The starting design is an 86-residue helical minibinder, modelled against a cupin domain-containing protein from Actinomycetes.

Target sequence: MTRPVKIRYGTADATPSGMVVEEISTGAGEPAQAWPFQGSRFVVPSGAVSELDVHEVAELWLVRTGTGTVRSDREEIEVGPGDAVYFPSMVPHQVQAGAEPLEVFSVWWLGGGR

Starting design: GFEEFVRLFREEMPRAFEEERGAIKSPARAVLILKAVARYLYERYAKPWMTPEERAEFERIVDEVIAAYVEIAKRDLEEYLARRAA

Predicted starting complex, target first:
Amino acid sequence: MTRPVKIRYGTADATPSGMVVEEISTGAGEPAQAWPFQGSRFVVPSGAVSELDVHEVAELWLVRTGTGTVRSDREEIEVGPGDAVYFPSMVPHQVQAGAEPLEVFSVWWLGGGR
Amino acid sequence: GFEEFVRLFREEMPRAFEEERGAIKSPARAVLILKAVARYLYERYAKPWMTPEERAEFERIVDEVIAAYVEIAKRDLEEYLARRAA
């Protein structure tokens, strides 16, 4: 790939917690490419708790709007607009949205050596 | 036809789930991945001929199948969390 590409997001799907997720579209009409990452954007409804997630990929959350409490094992991290949270491989993570819906852009990838 | 399409769907679900299962312990991801596979199969193999009645029945079948895999994914997550705490 030799030029910038505007990322496109696919169909919005809801999870049982009510979290609405749009994953990066891998390209009707674009050549299949092995991007070094995958990603999504998602919304956790006001006051809701996302499903607990654990995976081999490392993940970065970029908070766009809203506030929330990220929980991992015994750790709690308050987040708001402009904050970022990094989850290493196999670290459990979950977030409770505050009074407003929590909007997050996420990117994940396989880390080196894993 | 409809019966053949549902058979294709049922055959593809275990493959899609197992491809993600070892790397991901997430009920939410199980739902999202399997919905994406169901949508892909519908668009590619069924959309031109499937009637509204058949589509309603397919959606019911999709919900049932996904629910079963969500329970497996929950078990996998619980097992991982138990090992992690040990």
């Amino acid at each position: 790939m030799t030029r910038p590409v505007k990322i496109r997001y696919g169909t919005a799907d809801a999870t049982p917690s009510g979290m609405v997720v749009e994953e990066i579209s891998t390209g009707a009409g674009e050549p299949a490419q092995a991007w070094p990452f995958q990603g999504s954007r998602f919304v956790v409804p006001s006051g809701a708790v996302s499903e607990l997630d654990v995976h081999e990929v490392a993940e970065l959350w970029l908070v766009r709007t809203g506030t929330g409490t990220v929980r991992s094992d015994r750790e709690e991290i308050e987040v708001g607009p402009g904050d970022a949270v990094y989850f290493p491989s196999m670290v459990p993570h979950q977030v409770q949205a505050g009074a407003e819906p929590l909007e997050v852009f996420s990117v994940w990838w396989l880390g080196g050596g894993r | 036809g409809f019966e053949e399409f549902v058979r294709l769907f049922r055959e593809e679900m275990p493959r899609a789930f197992e491809e993600e299962r070892g790397a991901i312990k997430s009920p939410a991801r199980a739902v999202l991945i399997l919905k994406a596979v169901a949508r892909y199969l519908y668009e590619r193999y069924a959309k031109p001929w499937m009637t509204p009645e058949e589509r309603a029945e397919f959606e019911r079948i999709v919900d049932e199948v996904i629910a079963a895999y969500v329970e497996i994914a929950k078990r996998d997550l619980e097992e991982y969390l138990a090992r992690r705490a040990a």

The binder's second helix lies across target residues T15, P16 and V21, with binder R29 and R39 forming salt bridges to target E23 and D13. The loop before this helix, which includes binder positions 23 to 26, makes hydrogen bonds to target D53, V54 and E56. The third helix covers target L52, V54, M90 and P92. All structures and binding effects described here are computed, not measured.

## Positions 28 and 84

What does A28R/R84I do to the starting design? The result is predicted to bind much more weakly, and it cannot be placed reliably on the target. Binder A28 originally sits against target T15 and E51, where arginine may lack room, and isoleucine cannot reproduce binder R84's salt bridge to target D73. Either change could be responsible, and neither is kept.

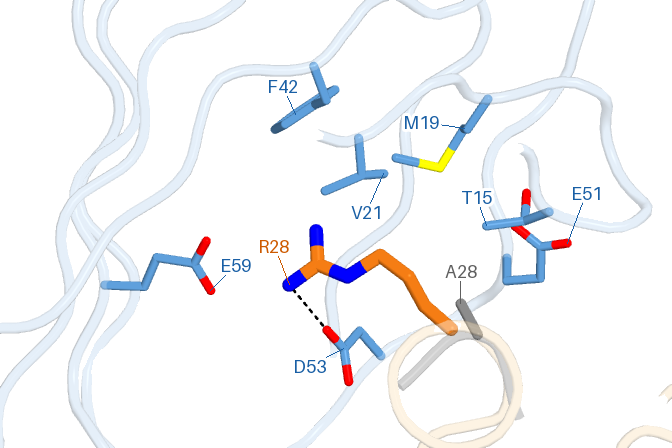
A28R near target T15, E51 and D53, with the old side chain gray, the new one orange and target residues blue. Each close-up shows one of several predicted models, with close polar atoms joined by dashes; the text goes by what most predictions agree on, which may be fewer bonds.

## Positions 23, 24 and 35

How does A23Y/I24F/K35M fare? Predicted affinity falls sharply, leaving no dependable bound structure. In the starting design, binder A23 bonds to the backbone of target E56, binder I24 grazes target D53 to H55, and binder K35 bonds to the backbone of target A14. Two new rings may crowd the loop, or methionine's inability to donate that last hydrogen bond may matter.

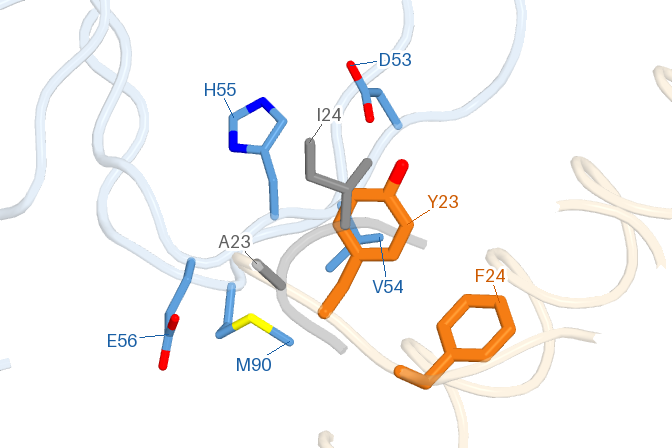
A23Y/I24F, laid onto the earlier design's pose, beside target D53 to E56.

## Position 84

What happens with R84Q alone? This design is expected to be a weaker binder. The arginine pairs with target D73, bonds to the backbone of target M90 and rests against P92, whereas glutamine makes no lasting contact. Being shorter and uncharged, it probably cannot span this site, and a new contact between binder K25 and target V54 does not make up the difference.

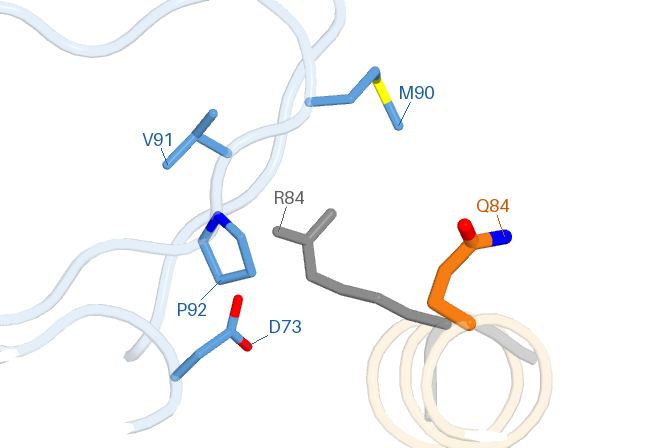
R84Q with target D73, M90 and P92.

## Positions 9 and 24

Which way does F9V/I24L move binding? The predicted effect is positive, making this the best design so far. Where isoleucine only brushes the target, binder L24 settles against target H55, perhaps because leucine branches farther from the backbone. Binder S26 meanwhile loses its packing against target D53. Position 9, in the first helix, has no persistent target contact with either residue, though an indirect contribution cannot be excluded. Both changes carry forward.

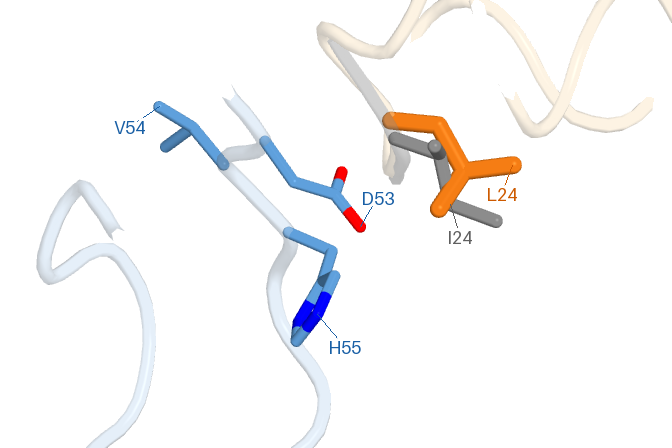
I24L beside target D53, V54 and H55.

## Positions 25 and 32

What follows from adding K25H/L32Y? The pair is predicted to diminish binding greatly, and no reliable placement emerges. Binder L32 fits among target D13, T15 and V21, a space that may be too small for tyrosine. Histidine could also disturb the loop, where binder K25 bonds to the backbone of target V54 and touches M90.

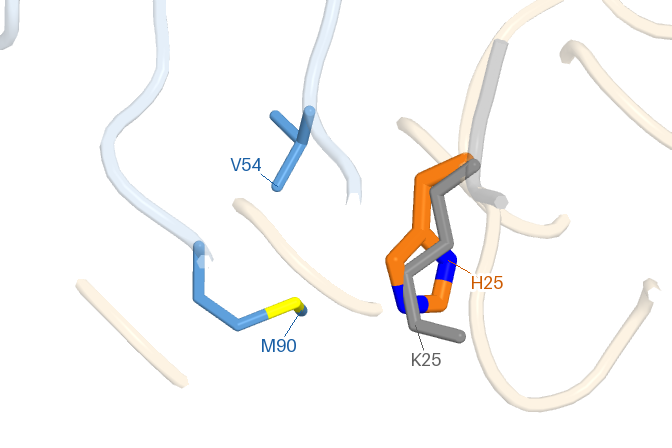
K25H near target V54 and M90.

## Positions 23, 24 and 54

How does A23R/L24Y/E54Q compare with the best design so far? It is predicted to bind more tightly, and all three changes are kept. Binder R23 retains alanine's contacts with target E56 and also reaches L110. Binder Y24 still meets target H55, while its larger ring extends to V57 and the residue forms a hydrogen bond with W108. Position 54 of the binder has no stable target contact before or after. Broader loop coverage is the likely explanation, although the individual contributions are not separated here.

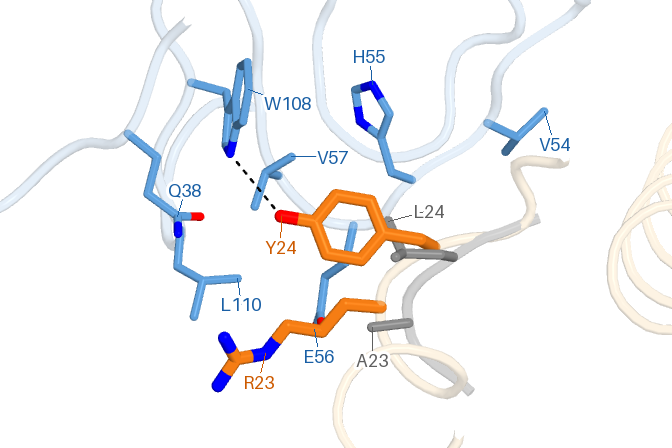
A23R/L24Y with target H55, E56, V57, W108 and L110.

## Positions 24 and 39

What is the effect of Y24I/R39E? Predicted affinity falls steeply. Isoleucine only skims target V54 and H55, giving up tyrosine's reach. Glutamate loses binder R39's contact with target T11 and its salt bridge to D13, whose negative charge may now repel it. Binder L32 also loses touch with target T15.

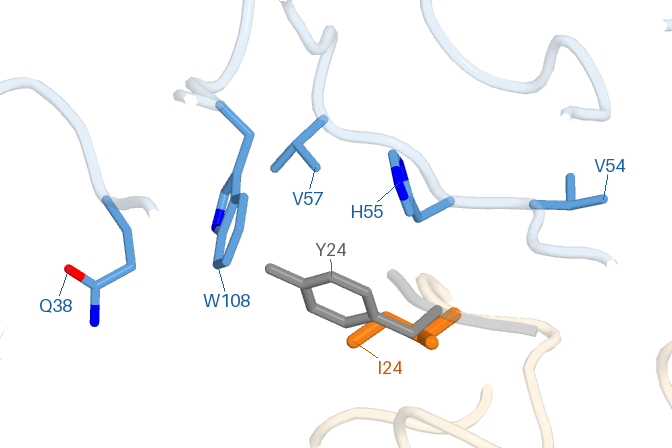
Y24I near target H55, V57 and W108.

## Position 25

What does K25Y do in the loop? It is predicted to boost binding, and the design becomes the best so far. Both residues bond to the backbone of target V54 and lie against V54 and M90, so the contacts alone do not explain the gain. An aromatic ring may simply suit these nonpolar neighbors better than a flexible, charged lysine.

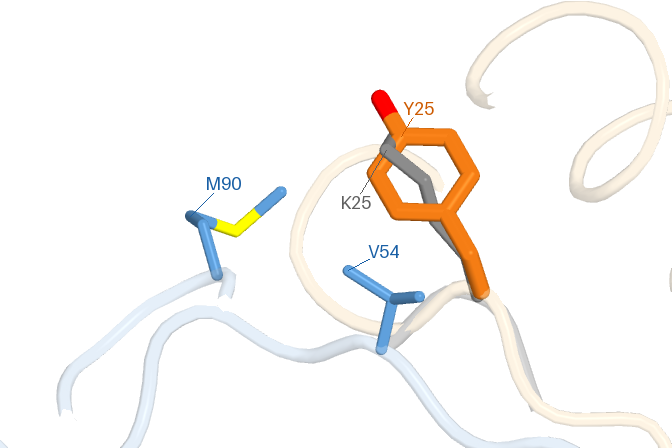
K25Y beside target V54 and M90.

## Positions 28 and 77

Where does A28S/L77W lead? The design is expected to be a much weaker binder. Serine gains a hydrogen bond to target D53 but loses alanine's contact with T15. Tryptophan touches target L52 but, unlike leucine, misses V54. Binder R23's packing against target E56 and binder Y80's bond to target M90 also disappear, suggesting a wider shift in fit that a new hydrogen bond cannot offset.

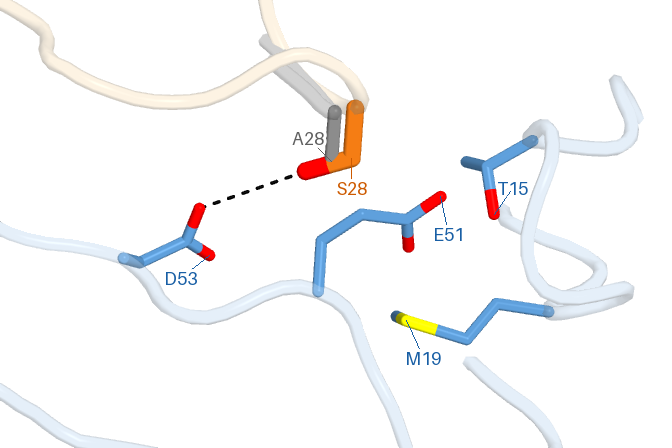
A28S with target T15, E51 and D53.

## Isoleucine at 24

What does Y24I do by itself? The predicted effect is negative. Tyrosine's packing against target H55 and V57 gives way to glancing contacts, although binder L81 picks up target L52. This isolates a contribution from binder Y24. The drop is smaller than with Y24I/R39E, suggesting that R39E adds harm, though that comparison precedes K25Y.

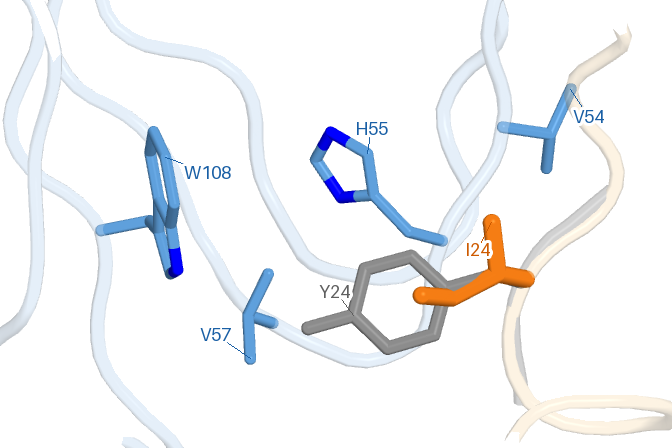
Y24I among target V54, H55, V57 and W108.

## Positions 25 and 35

How does binding respond to Y25E/K35Y? Predicted affinity falls a long way, with no trustworthy bound arrangement. Glutamate would put a charge beside nonpolar target V54 and M90. Tyrosine may be too bulky to copy binder K35's fit against target D13 and its bond to the A14 backbone.

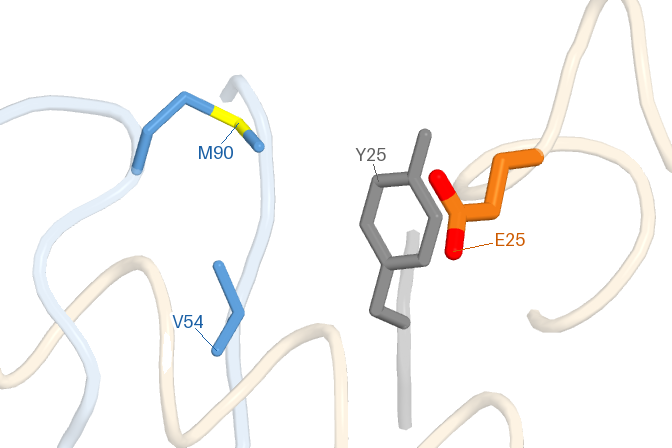
Y25E, laid onto the earlier design's pose, near target V54 and M90.

## Position 39

Does R39K make a difference? Yes, the design is predicted to bind more weakly. Lysine keeps the salt bridge to target D13 and trades packing against T11 for a hydrogen bond. Positive charge alone therefore seems insufficient, and arginine's broad, flat tip may fit this site better.

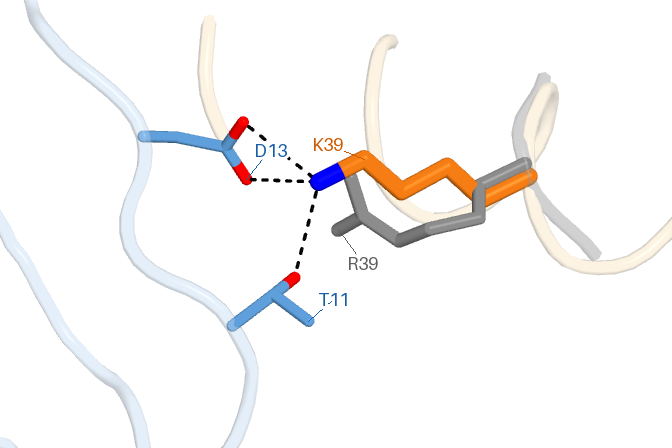
R39K with target T11 and D13.

## Leucine at 24

What comes of Y24L? This change is predicted to diminish binding. Leucine holds on to target H55 but no longer reaches V57, while binder R29 gains a contact with target W108. Tyrosine's advantage plausibly comes from covering H55 and V57 together.

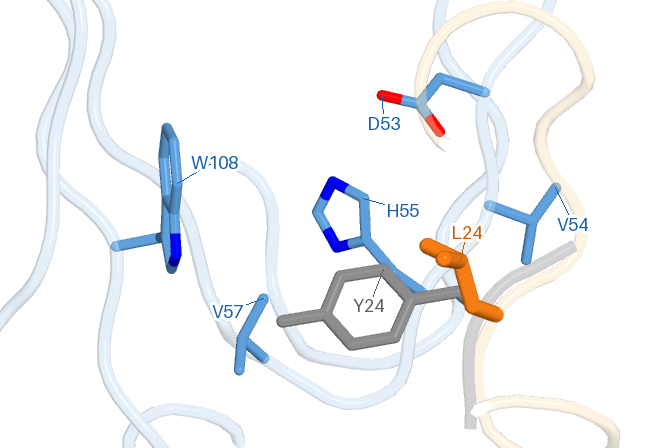
Y24L near target H55, V57 and W108.

## Isoleucine at 25

How does Y25I compare? Predicted affinity stays about the same, and tyrosine is retained. Isoleucine preserves the backbone bond and packing with target V54 but loses M90, while binder L81 gains target L52. A ring thus appears optional here, and the advantage over lysine may come from placing an uncharged, hydrophobic side chain against target V54.

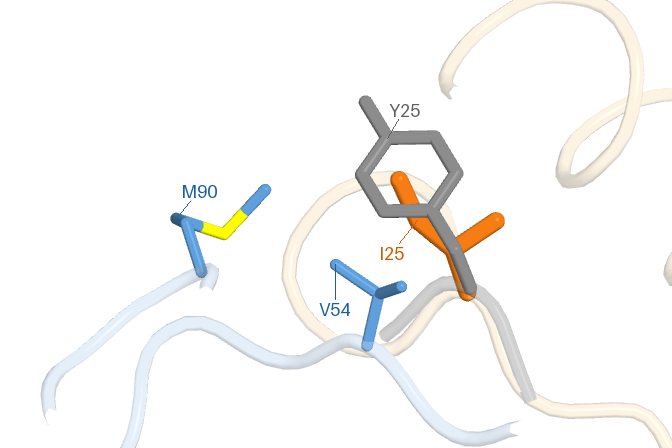
Y25I beside target V54 and M90.

## Positions 24 and 35

What should be expected of Y24S/K35R? It is predicted to bind more weakly. Serine scarcely reaches the target, losing tyrosine's packing against H55 and V57. Arginine stays against target D13 but lacks lysine's bond to the A14 backbone. Either loss could contribute.

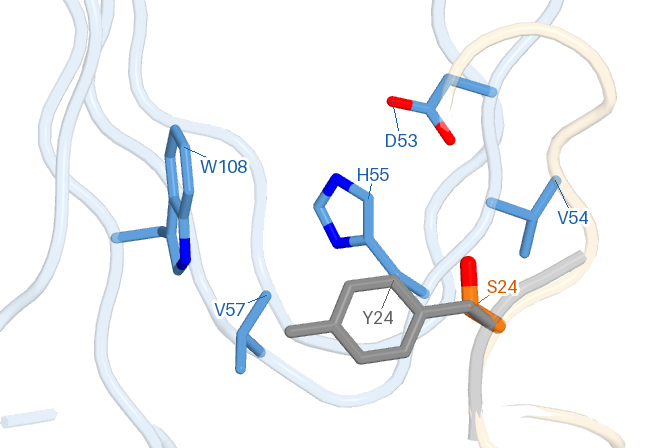
Y24S with target H55, V57 and W108.

## Position 26

What does S26N do? The predicted effect is strongly negative. Asparagine keeps serine's hydrogen bond to target D53 and even adds packing there, so the contacts do not account for the drop. One possibility is that the larger side chain strains the loop as it approaches the second helix.

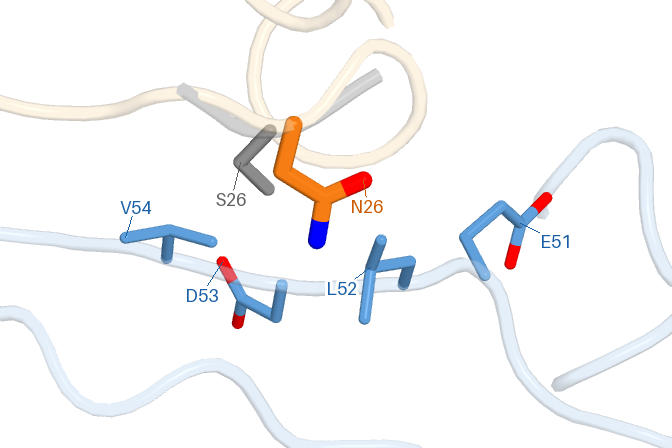
S26N near target E51, L52, D53 and V54.

## The best design and what the target favors

The best design overall is the one formed by adding K25Y. It carries F9V/A23R/I24Y/K25Y/E54Q relative to the starting design and is predicted to bind much more tightly than that design.

Final design: GFEEFVRLVREEMPRAFEEERGRYYSPARAVLILKAVARYLYERYAKPWMTPEQRAEFERIVDEVIAAYVEIAKRDLEEYLARRAA

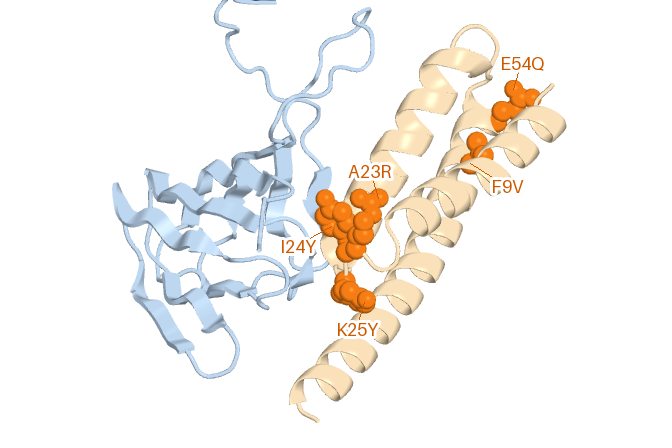
The whole final complex, with the target pale blue, the binder pale orange and side chains that differ from the start as orange spheres.

The predictions favor a binder loop that makes backbone hydrogen bonds to target V54 and E56 while covering the neighboring side chains. At binder position 24, tyrosine spans target H55 and V57 and outperforms leucine and isoleucine. At position 25, tyrosine or isoleucine suits the surface around target V54. At position 26, serine is strongly preferred to asparagine. Binder R23 is compatible with this arrangement, but its own contribution, like those of binder V9 and Q54, is never isolated.

On the helices, the predictions favor arginine at binder positions 39 and 84, paired with target D13 and D73. Even lysine at 39 falls short, as does glutamine at 84. They also support keeping the binder's small A28, its nonpolar L32 and L77, and its hydrogen-bonding K35, although that evidence comes only from combined changes. Binder R29, V31, Y80 and L81 complete the modelled interface and remain untested. The computed results argue against removing or reversing the charges at 39 and 84, shrinking position 24, and adding bulk at 26 or, less certainly, at 28, 32 and 77.